Q: The target is a DsrE family protein from Archaea: MLMAGKLLVVITSGWDSFERARQGLRIARNLVKGRMVDEVGILFVGPGVTLLDTSVENYGVVERFLKELKEYGVLPRVCHGNLKVYGLENRFDKQLVVADDAATVVAEHISRGFTIATF

The starting binder is a nanobody, numbered sequentially along its chain: EVQLVESGGGVVQPGGSLRLSCAASGFTFNRYVMYWYRQAAGIERELIASIYRDIPLYYVDSVKGRFTISRDNSENTMYLQMNSLRAEDTGLYYCARARGPGATITADREKLAEYWGQGTLVTVSS

Backbone model:
């Protein structure tokens, strides 16, 4: 049976709207863990990149999602331009998230038929 | 044209080490997940390790702590360092490339890869 569906979760919300971002992370994790779709990708952009700042007290909540996702082979991308804007180029965990060009990431997912959802 | 060429296989005693190489060409190497698979005689290929850029993503339980996947993007080459080899590690080792760019998951591990090398034989015997 063909399992249909490919989802790119784009996290735009930072700590001031963390529940919105957490919903996106929870959905991605649960879809992957439950094997409910063919592929899941995650991209952090804009204020969402601030969730990846390892110096923030509540970072552990995000880190837990990232580690679970990596166990299932999902490695999120983060906009390198936004990392620079927020001064985070040396404050994110490069083993859990990969800096990349956001437009390139989106284009790759569009070309492969992903649905895109923003949080 | 995508090409993947494995090398480094050979005959080794139990407890020994080998380092496999996979030379890649014809695609933007660092945008794809790369895989090592192995196949013992008479059984289906088994995914044993995967890597995206410089980040290992997966090791099958039977090789954890003994095998290390790595890659050199400047040389378009992926490696598998195999230590503490056992007889059950005997088989044909393939490198493979993902169907599309990016580090995403698919539900069917047999459909992860699209392009394959010819394989390099590893024989572990006393």
């Amino acid at each position: 049976m063909l399992m249909a569906g490919k989802l790119l979760v784009v996290i735009t919300s930072g700590w001031d709207s963390f529940e919105r971002a957490r919903q996106g992370l929870r959905i991605a994790r649960n879809l992957v863990k439950g094997r409910m779709v063919d592929e899941v990708g995650i991209l952090f952009v804009g204020p969402g990149v601030t969730l990846l700042d390892t110096s923030v007290e509540n970072y552990g909540v995000v880190e837990r999602f990232l580690k679970e996702l990596k166990e299932y082979g999902v490695l999120p991308r983060v906009c390198h331009g936004n990392l620079k804007v927020y001064g985070l180029e040396n404050r994110f965990d490069k083993q859990l998230v990969v800096a990349d060009d956001a437009a390139t990431v989106v284009a790759e997912h569009i070309s492969r038929g992903f649905t895109i959802a923003t949080f | 044209e995508v090409q993947l060429v494995e090398s480094g296989g050979g005959v080794v005693q139990p407890g020994g080490s080998l380092r496999l190489s996979c030379a890649a060409s014809g695609f933007t190497f660092n945008r794809y997940v790369m895989y090592w698979y192995r196949q013992a005689a008479g059984i289906e290929r088994e995914l044993i390790a995967s890597i995206y850029r410089d980040i290992p993503l997966y090791y099958v339980d039977s090789v954890k702590g003994r095998f290390t996947i790595s890659r050199d993007n400047s040389e378009n080459t992926m490696y598998l360092q195999m230590n503490s080899l056992r007889a059950e590690d005997t088989g044909l080792y393939y490198c493979a490339r993902a169907r599309g760019p990016g580090a995403t998951i698919t539900a069917d591990r047999e459909k992860l890869a699209e392009y394959w090398g010819q394989g390099t034989l590893v024989t572990v015997s006393s």

A: None of the binders here has been made or assayed; all structures and binding effects are predictions.

Q: The binder's Leu57, in CDR2, rests against target Leu75. How does Leu57Ile look for binding?

A: Promising: predicted binding improves, and this mutant becomes the reference. Ile57 keeps Leu75 and adds Gly73 in the same target loop, while the backbone of binder Pro56 gains a hydrogen bond to target Lys70. Branching closer to the backbone probably suits this loop's shape.

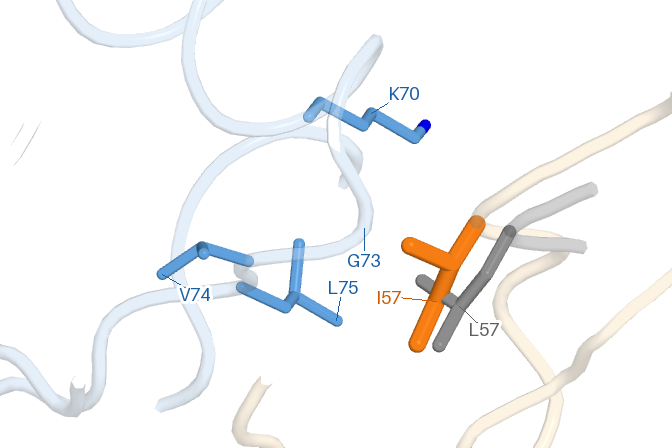
Leu57Ile near target Lys70, Gly73 and Leu75, with the old side chain gray, the new one orange and target residues blue. Only one of the repeated predictions is pictured each time, with dashes for its possible hydrogen bonds; the description keeps to bonds found in a majority of the models.

Q: In CDR2, Tyr52 touches target Leu75 and Val98 and hydrogen-bonds to Arg77; in CDR3, Asp108 grazes target Arg35. Is Tyr52Phe/Asp108Leu expected to bind more tightly or more loosely than the reference?

A: More tightly, by prediction, so both mutations carry forward. Phe52 lies against target Leu75, Arg77 and Val98, while Leu108 has no lasting contact. CDR3 changes partners: Gly102's backbone bonds to target Arg77, Ala103 meets target Phe114, and Thr104 trades target Glu39, Val40 and Phe114 for Leu75's backbone. Removing the hydroxyl may free Arg77 for CDR3, but neither mutation can be credited alone.

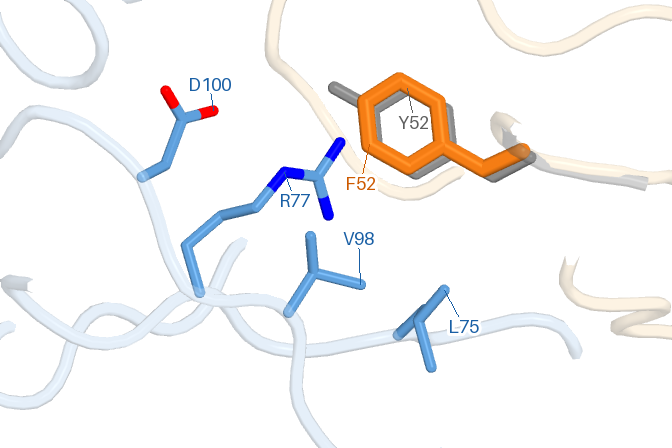
Tyr52Phe beside target Leu75, Arg77 and Val98.

Q: Binder Ile57 contacts target Gly73 and Leu75, and Arg109 in CDR3 brushes target Arg35. Does Ile57Leu/Arg109Ile damage binding?

A: It does; predicted binding suffers greatly. Leu57 keeps only Leu75, and the bond from binder Pro56 to target Lys70 disappears, as does binder Ile55's contact with target Gln95. This supports a preference for isoleucine at 57, though Arg109Ile may share the blame.

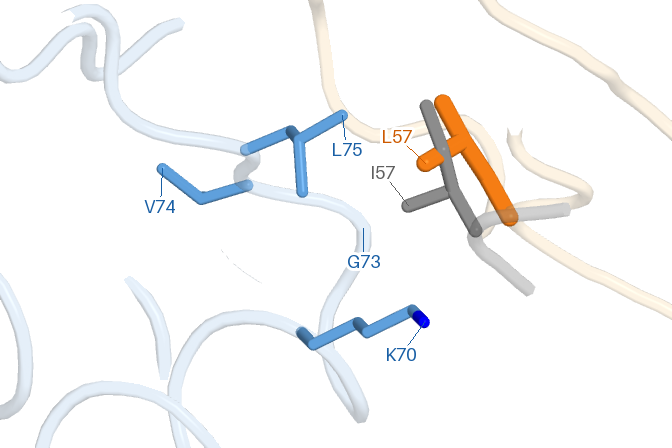
Ile57Leu beside target Lys70, Gly73 and Leu75.

Q: The binder's Thr104, in CDR3, sits against target Leu75 and hydrogen-bonds to its backbone. Would Thr104Arg/Arg109Lys, which also replaces the arginine near target Arg35, hurt the binder's grip?

A: Yes, it is predicted to weaken binding. Arg104 lands near target Arg77, Lys109 finds no stable partner, and binder Thr106 loses target Asp38 and Val40. Exchanging a hydrogen bond for repulsion between positive charges is a plausible cause.

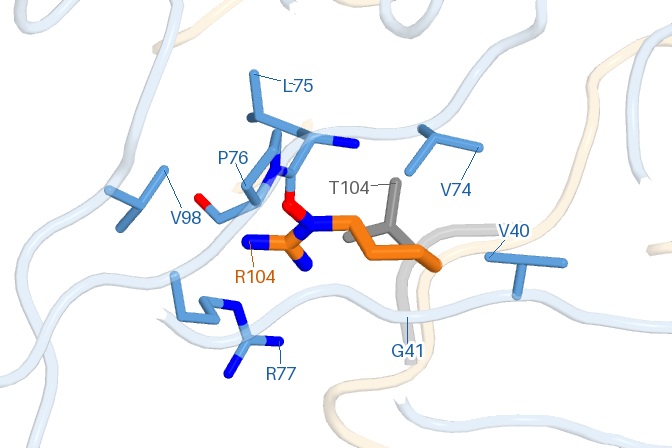
Thr104Arg among target Val40, Leu75 and Arg77.

Q: Thr104Arg/Leu112Lys replaces that threonine along with CDR3's Leu112, which skims target Asp38 and Glu39. Is it a stronger binder, a weaker one, or no change?

A: A much weaker binder, as computed. No reliable bound arrangement emerges, so contacts cannot explain the drop. Both mutants carrying Arg104 fare badly, which casts suspicion on it without isolating it.

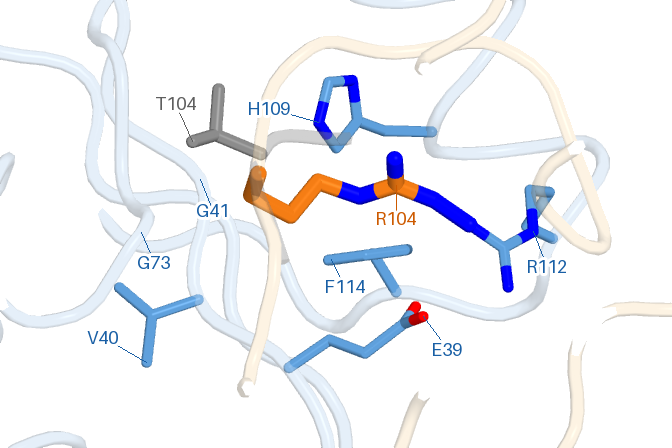
Thr104Arg with target Glu39, Val40, Arg112 and Phe114.

Q: Thr106 in CDR3 touches target Val32, Glu39 and Val40 and bonds to Asp38's backbone, while binder Ile57 covers target Gly73 and Leu75. Does Ile57Ala/Thr106Ile improve recognition?

A: No, predicted recognition worsens sharply, and the binder's placement is uncertain. Alanine offers less nonpolar surface and isoleucine lacks threonine's hydroxyl, so the mutations may loosen two loops at once.

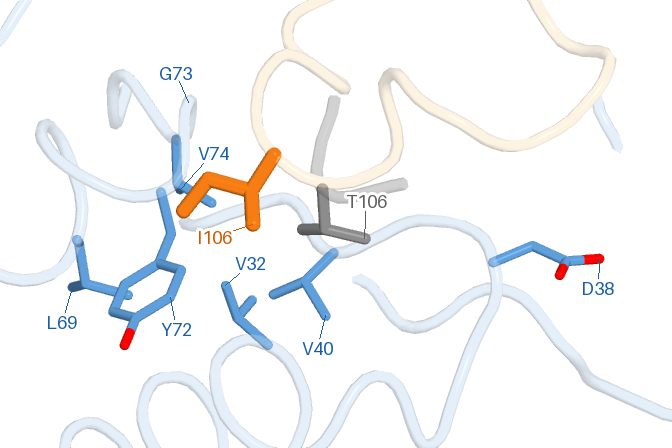
Thr106Ile laid onto the reference pose, near target Val32, Asp38 and Val40.

Q: Binder Phe52 lies against target Leu75, Arg77 and Val98, and the backbone of Gly102 in CDR3 bonds to that same arginine. How does Phe52Lys/Gly102Lys look?

A: Very poor; modelled binding deteriorates steeply, with no dependable picture of the complex. Two new positive charges around Arg77 are probably unwelcome, and losing the ring or glycine's flexibility could add to the cost.

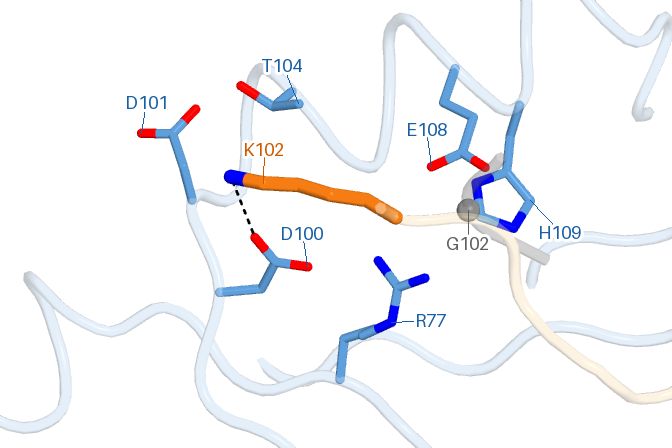
Gly102Lys with target Arg77, Asp100 and Glu108.

Q: Tyr58 in CDR2 makes only glancing contact with target Glu71 and Gly73. Does Tyr58Phe bind more tightly or more loosely?

A: Neither; it is predicted to bind about as well, and the reference keeps Tyr58. Phe58 still just reaches Glu71, suggesting that the hydroxyl matters little at this edge of the interface.

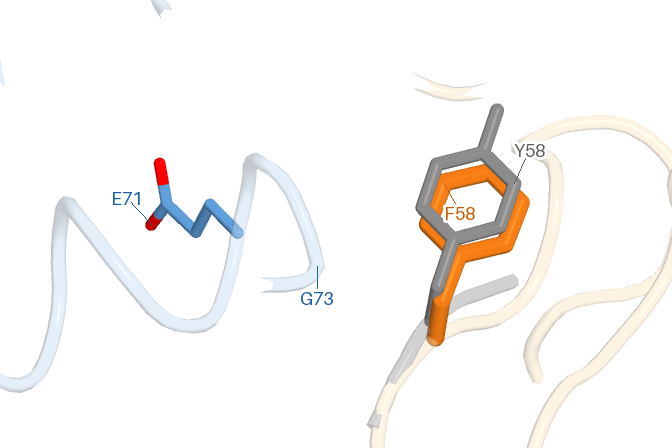
Tyr58Phe beside target Glu71 and Gly73.

Q: Arg31 in CDR1 forms salt bridges with target Asp100, on a strand, and Glu108, on a helix. Does Arg31Tyr damage binding?

A: It does; computed binding suffers severely, and the binder cannot be placed with confidence. This single mutation shows the position's importance, most likely because neutral tyrosine cannot replace a positive charge bridging two acids.

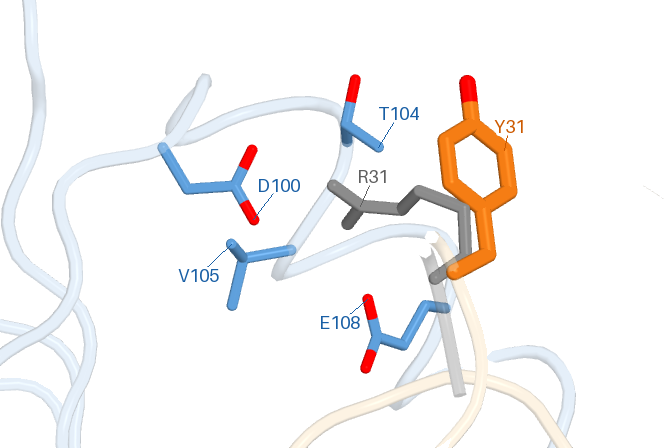
Arg31Tyr near target Asp100, Val105 and Glu108.

Q: Arg31Gly/Pro56Leu replaces that bridging arginine and the CDR2 proline whose backbone bonds to target Lys70. Would it hurt the grip?

A: Yes, it is expected to weaken binding greatly. The bound geometry is unresolved, but glycine, like tyrosine, cannot form the salt bridges. Losing proline's rigidity may contribute too.

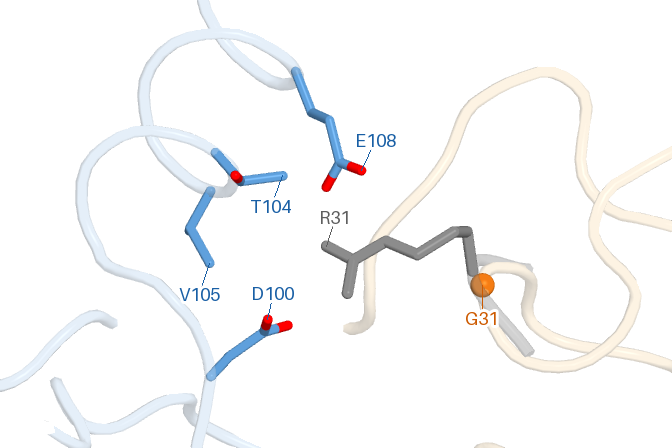
Arg31Gly overlaid on the reference pose, near target Asp100 and Glu108.

Q: Ile55 in CDR2 nestles against target Leu75 and Gln95, while binder Leu108 has no regular partner. Where does Ile55Phe/Leu108Trp fall: stronger, weaker or unchanged?

A: Far weaker, in the prediction. Phe55 contacts target Lys94 and Val98 instead, and Trp108 reaches target Arg35. Meanwhile binder Phe52 loses Val98, and the hydrogen bonds to target Lys70 and Arg77 vanish. The larger rings seem to make their contacts at their neighbors' expense.

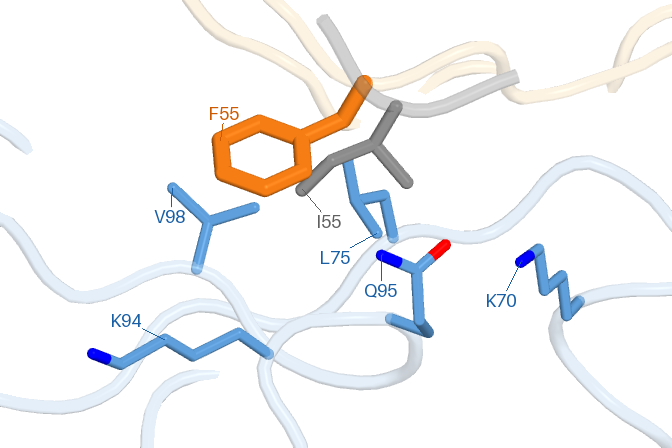
Ile55Phe among target Leu75, Lys94, Gln95 and Val98.

Q: Pro101 in CDR3 leans on target Glu108, and binder Pro56 supplies the backbone bond to target Lys70. Does Pro56Tyr/Pro101Lys confer better recognition?

A: No, modelled recognition is far worse, with no trustworthy contacts to inspect. Proline restricts the backbone, so one or both may be holding a loop in a useful shape.

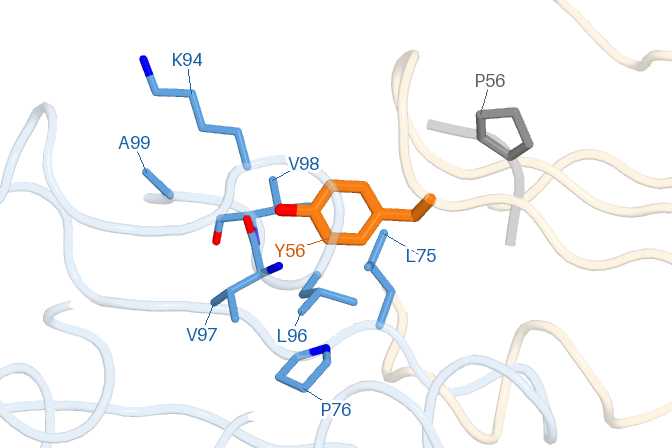
Pro56Tyr placed on the reference pose, near target Leu75, Lys94 and Val98.

Q: Ala103 in CDR3 touches target His109 and Phe114. How does Ala103Leu look for binding?

A: Poor; predicted binding deteriorates. Leu103 goes to target Leu75, and binder Thr104 loses both its packing and its hydrogen bond there. Binder Ile105 gains target Val32 and Val74, but that apparently cannot offset the displacement of its neighbor.

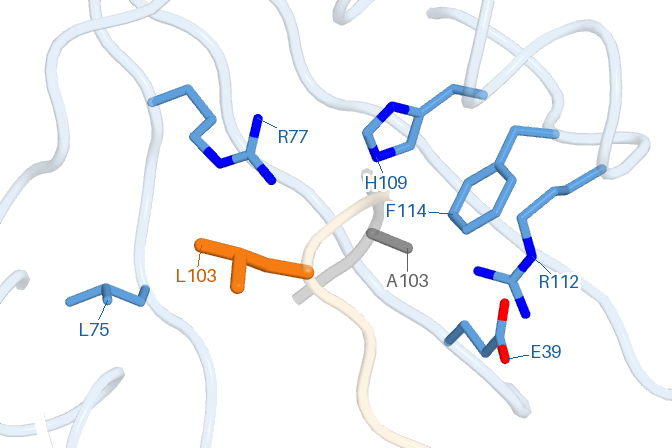
Ala103Leu with target Leu75, His109 and Phe114.

Q: Pro101Tyr changes only the binder proline resting on target Glu108. Is binding tighter or looser?

A: Much looser, as computed. Tyr101 hydrogen-bonds to target Arg77 and Asp100 and touches Val105 and Glu108. However, binder Gly102 and Thr104 lose their bonds to target Arg77 and Leu75, and binder Ala103 leaves target Phe114. The tyrosine probably disrupts the adjoining stretch of CDR3, however well connected it looks itself.

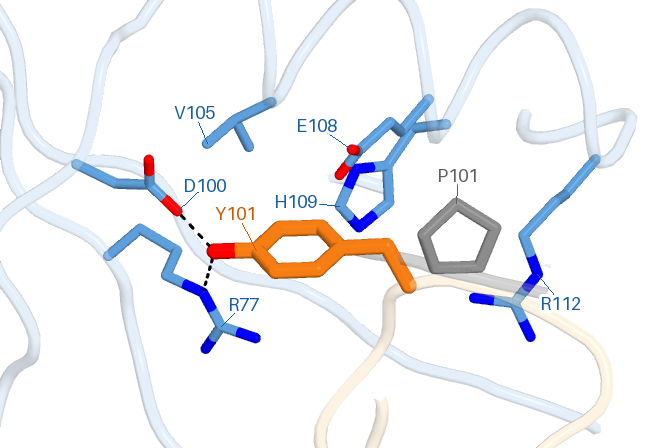
Pro101Tyr among target Arg77, Asp100, Val105 and Glu108.

Q: Gly100 in CDR3 just reaches target Arg112, and binder Phe52 covers target Leu75, Arg77 and Val98. Does Phe52Tyr/Gly100Tyr do any damage?

A: It does; predicted binding suffers heavily, and no convincing pose results. The restored hydroxyl at 52 may cost something, and a ring at 100 may not fit a loop shaped around glycine.

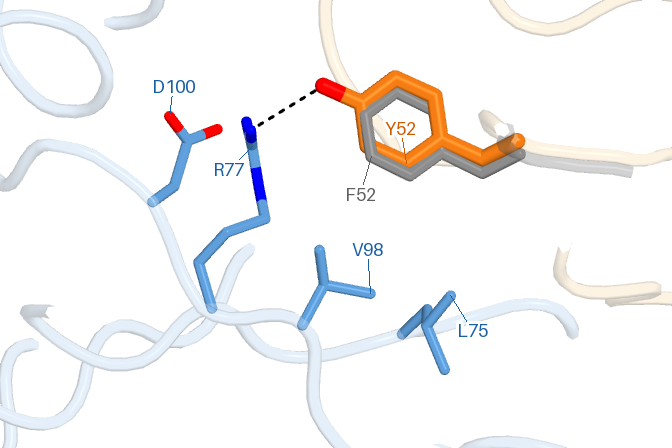
Phe52Tyr beside target Leu75, Arg77 and Val98.

Q: Ala107 in CDR3 sits against target Asp38, their backbones hydrogen-bonded. Would Gly100Tyr/Ala107Tyr, again replacing the glycine near target Arg112, hurt the grip?

A: Yes, it is predicted to weaken binding drastically, leaving the binder's position unclear. Either site may need a small residue. Both Gly100Tyr mutants do badly, but each carries another mutation.

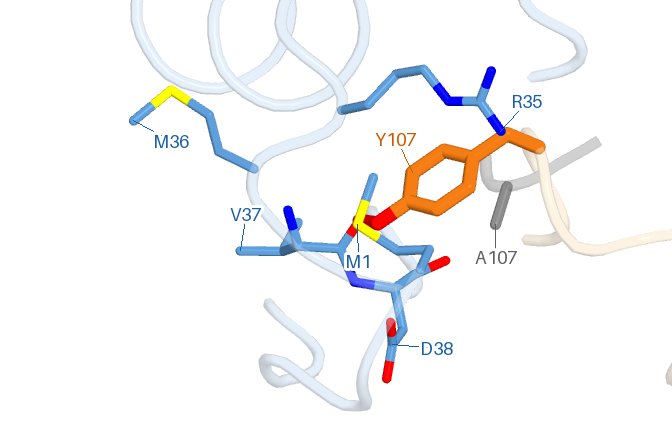
Ala107Tyr near target Arg35, Val37 and Asp38.

Q: In CDR3, Ile105 only brushes target Tyr72, Gly73 and Val74, while Ala103 touches target His109 and Phe114. Is Ala103Pro/Ile105Phe stronger, weaker or no different?

A: Stronger, by prediction, and it becomes the reference. The pose shifts: Pro103 meets target Leu75 and Arg77, pairing backbones with Leu75. Phe105 settles among target Val32, Arg35, Val40, Tyr72 and Val74, pairing backbones with Val40. Binder Phe52 gives up Leu75 and Arg77, and Gly102 loses its Arg77 bond. Proline may stiffen the loop while the ring fills a largely nonpolar patch, though their shares are unknown.

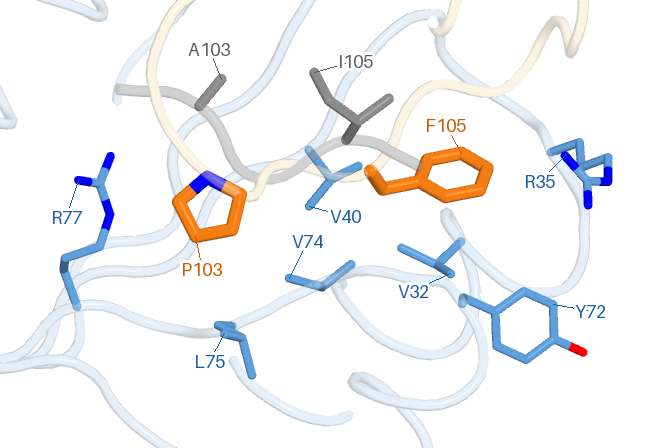
Ala103Pro/Ile105Phe with target Val32, Val40, Tyr72, Leu75 and Arg77.

Q: With binder Phe105 occupying that patch around target Val40 and Tyr72, does Phe105Val improve recognition?

A: No, predicted recognition worsens. Val105 touches only target Glu39, and binder Ala107 loses its hydrogen bonds to target Arg35 and Asp38. Valine seems too small to span the patch and steady the loop.

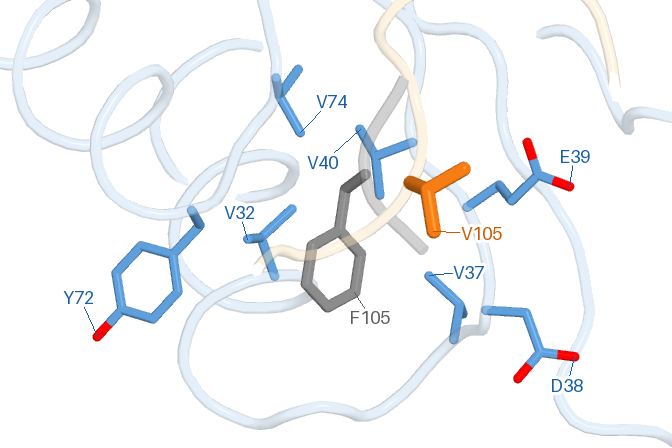
Phe105Val among target Val32, Glu39, Val40 and Tyr72.

Q: Which design ranks best overall?

A: The one carrying Tyr52Phe/Leu57Ile/Ala103Pro/Ile105Phe/Asp108Leu, which has a confidently modelled interface and is predicted to bind far better than the start: EVQLVESGGGVVQPGGSLRLSCAASGFTFNRYVMYWYRQAAGIERELIASIFRDIPIYYVDSVKGRFTISRDNSENTMYLQMNSLRAEDTGLYYCARARGPGPTFTALREKLAEYWGQGTLVTVSS

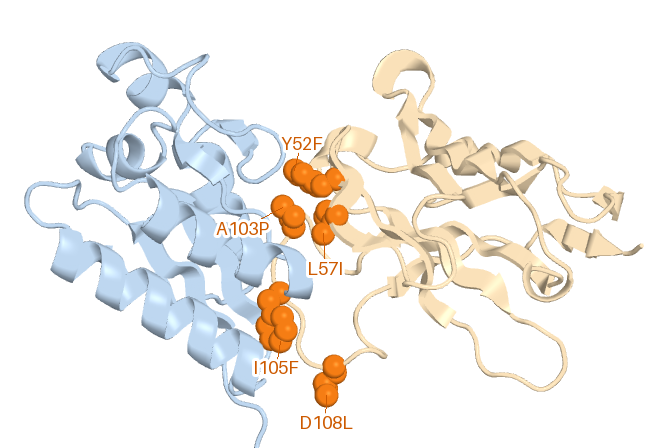
The final complex, with the target pale blue, the binder pale orange and side chains that differ from the start as orange spheres.

Q: What does this target want from a binder?

A: The predictions favor positive charge facing its acids: binder Arg31 bridges target Asp100 and Glu108, and binder Arg53 also pairs with Asp100. In CDR2 they favor nonpolar side chains of the right shape, with Phe52 on target Val98, Ile55 and Ile57 around target Leu75, and Pro56 presenting its backbone to target Lys70.

In CDR3 they favor prolines at 101 and 103, a small polar threonine at 104 bonding to target Glu39, and an aromatic ring at 105. The backbones of binder residues 103, 105 and 107 then pair with target Leu75, Val40 and Asp38.

They disfavor removing Arg31, shrinking Phe105 to valine, or putting bulky side chains at binder positions 101 and 103. Less certainly, since those mutations come in pairs, they disfavor extra positive charge near target Arg77 and large rings at binder positions 55, 100 and 107.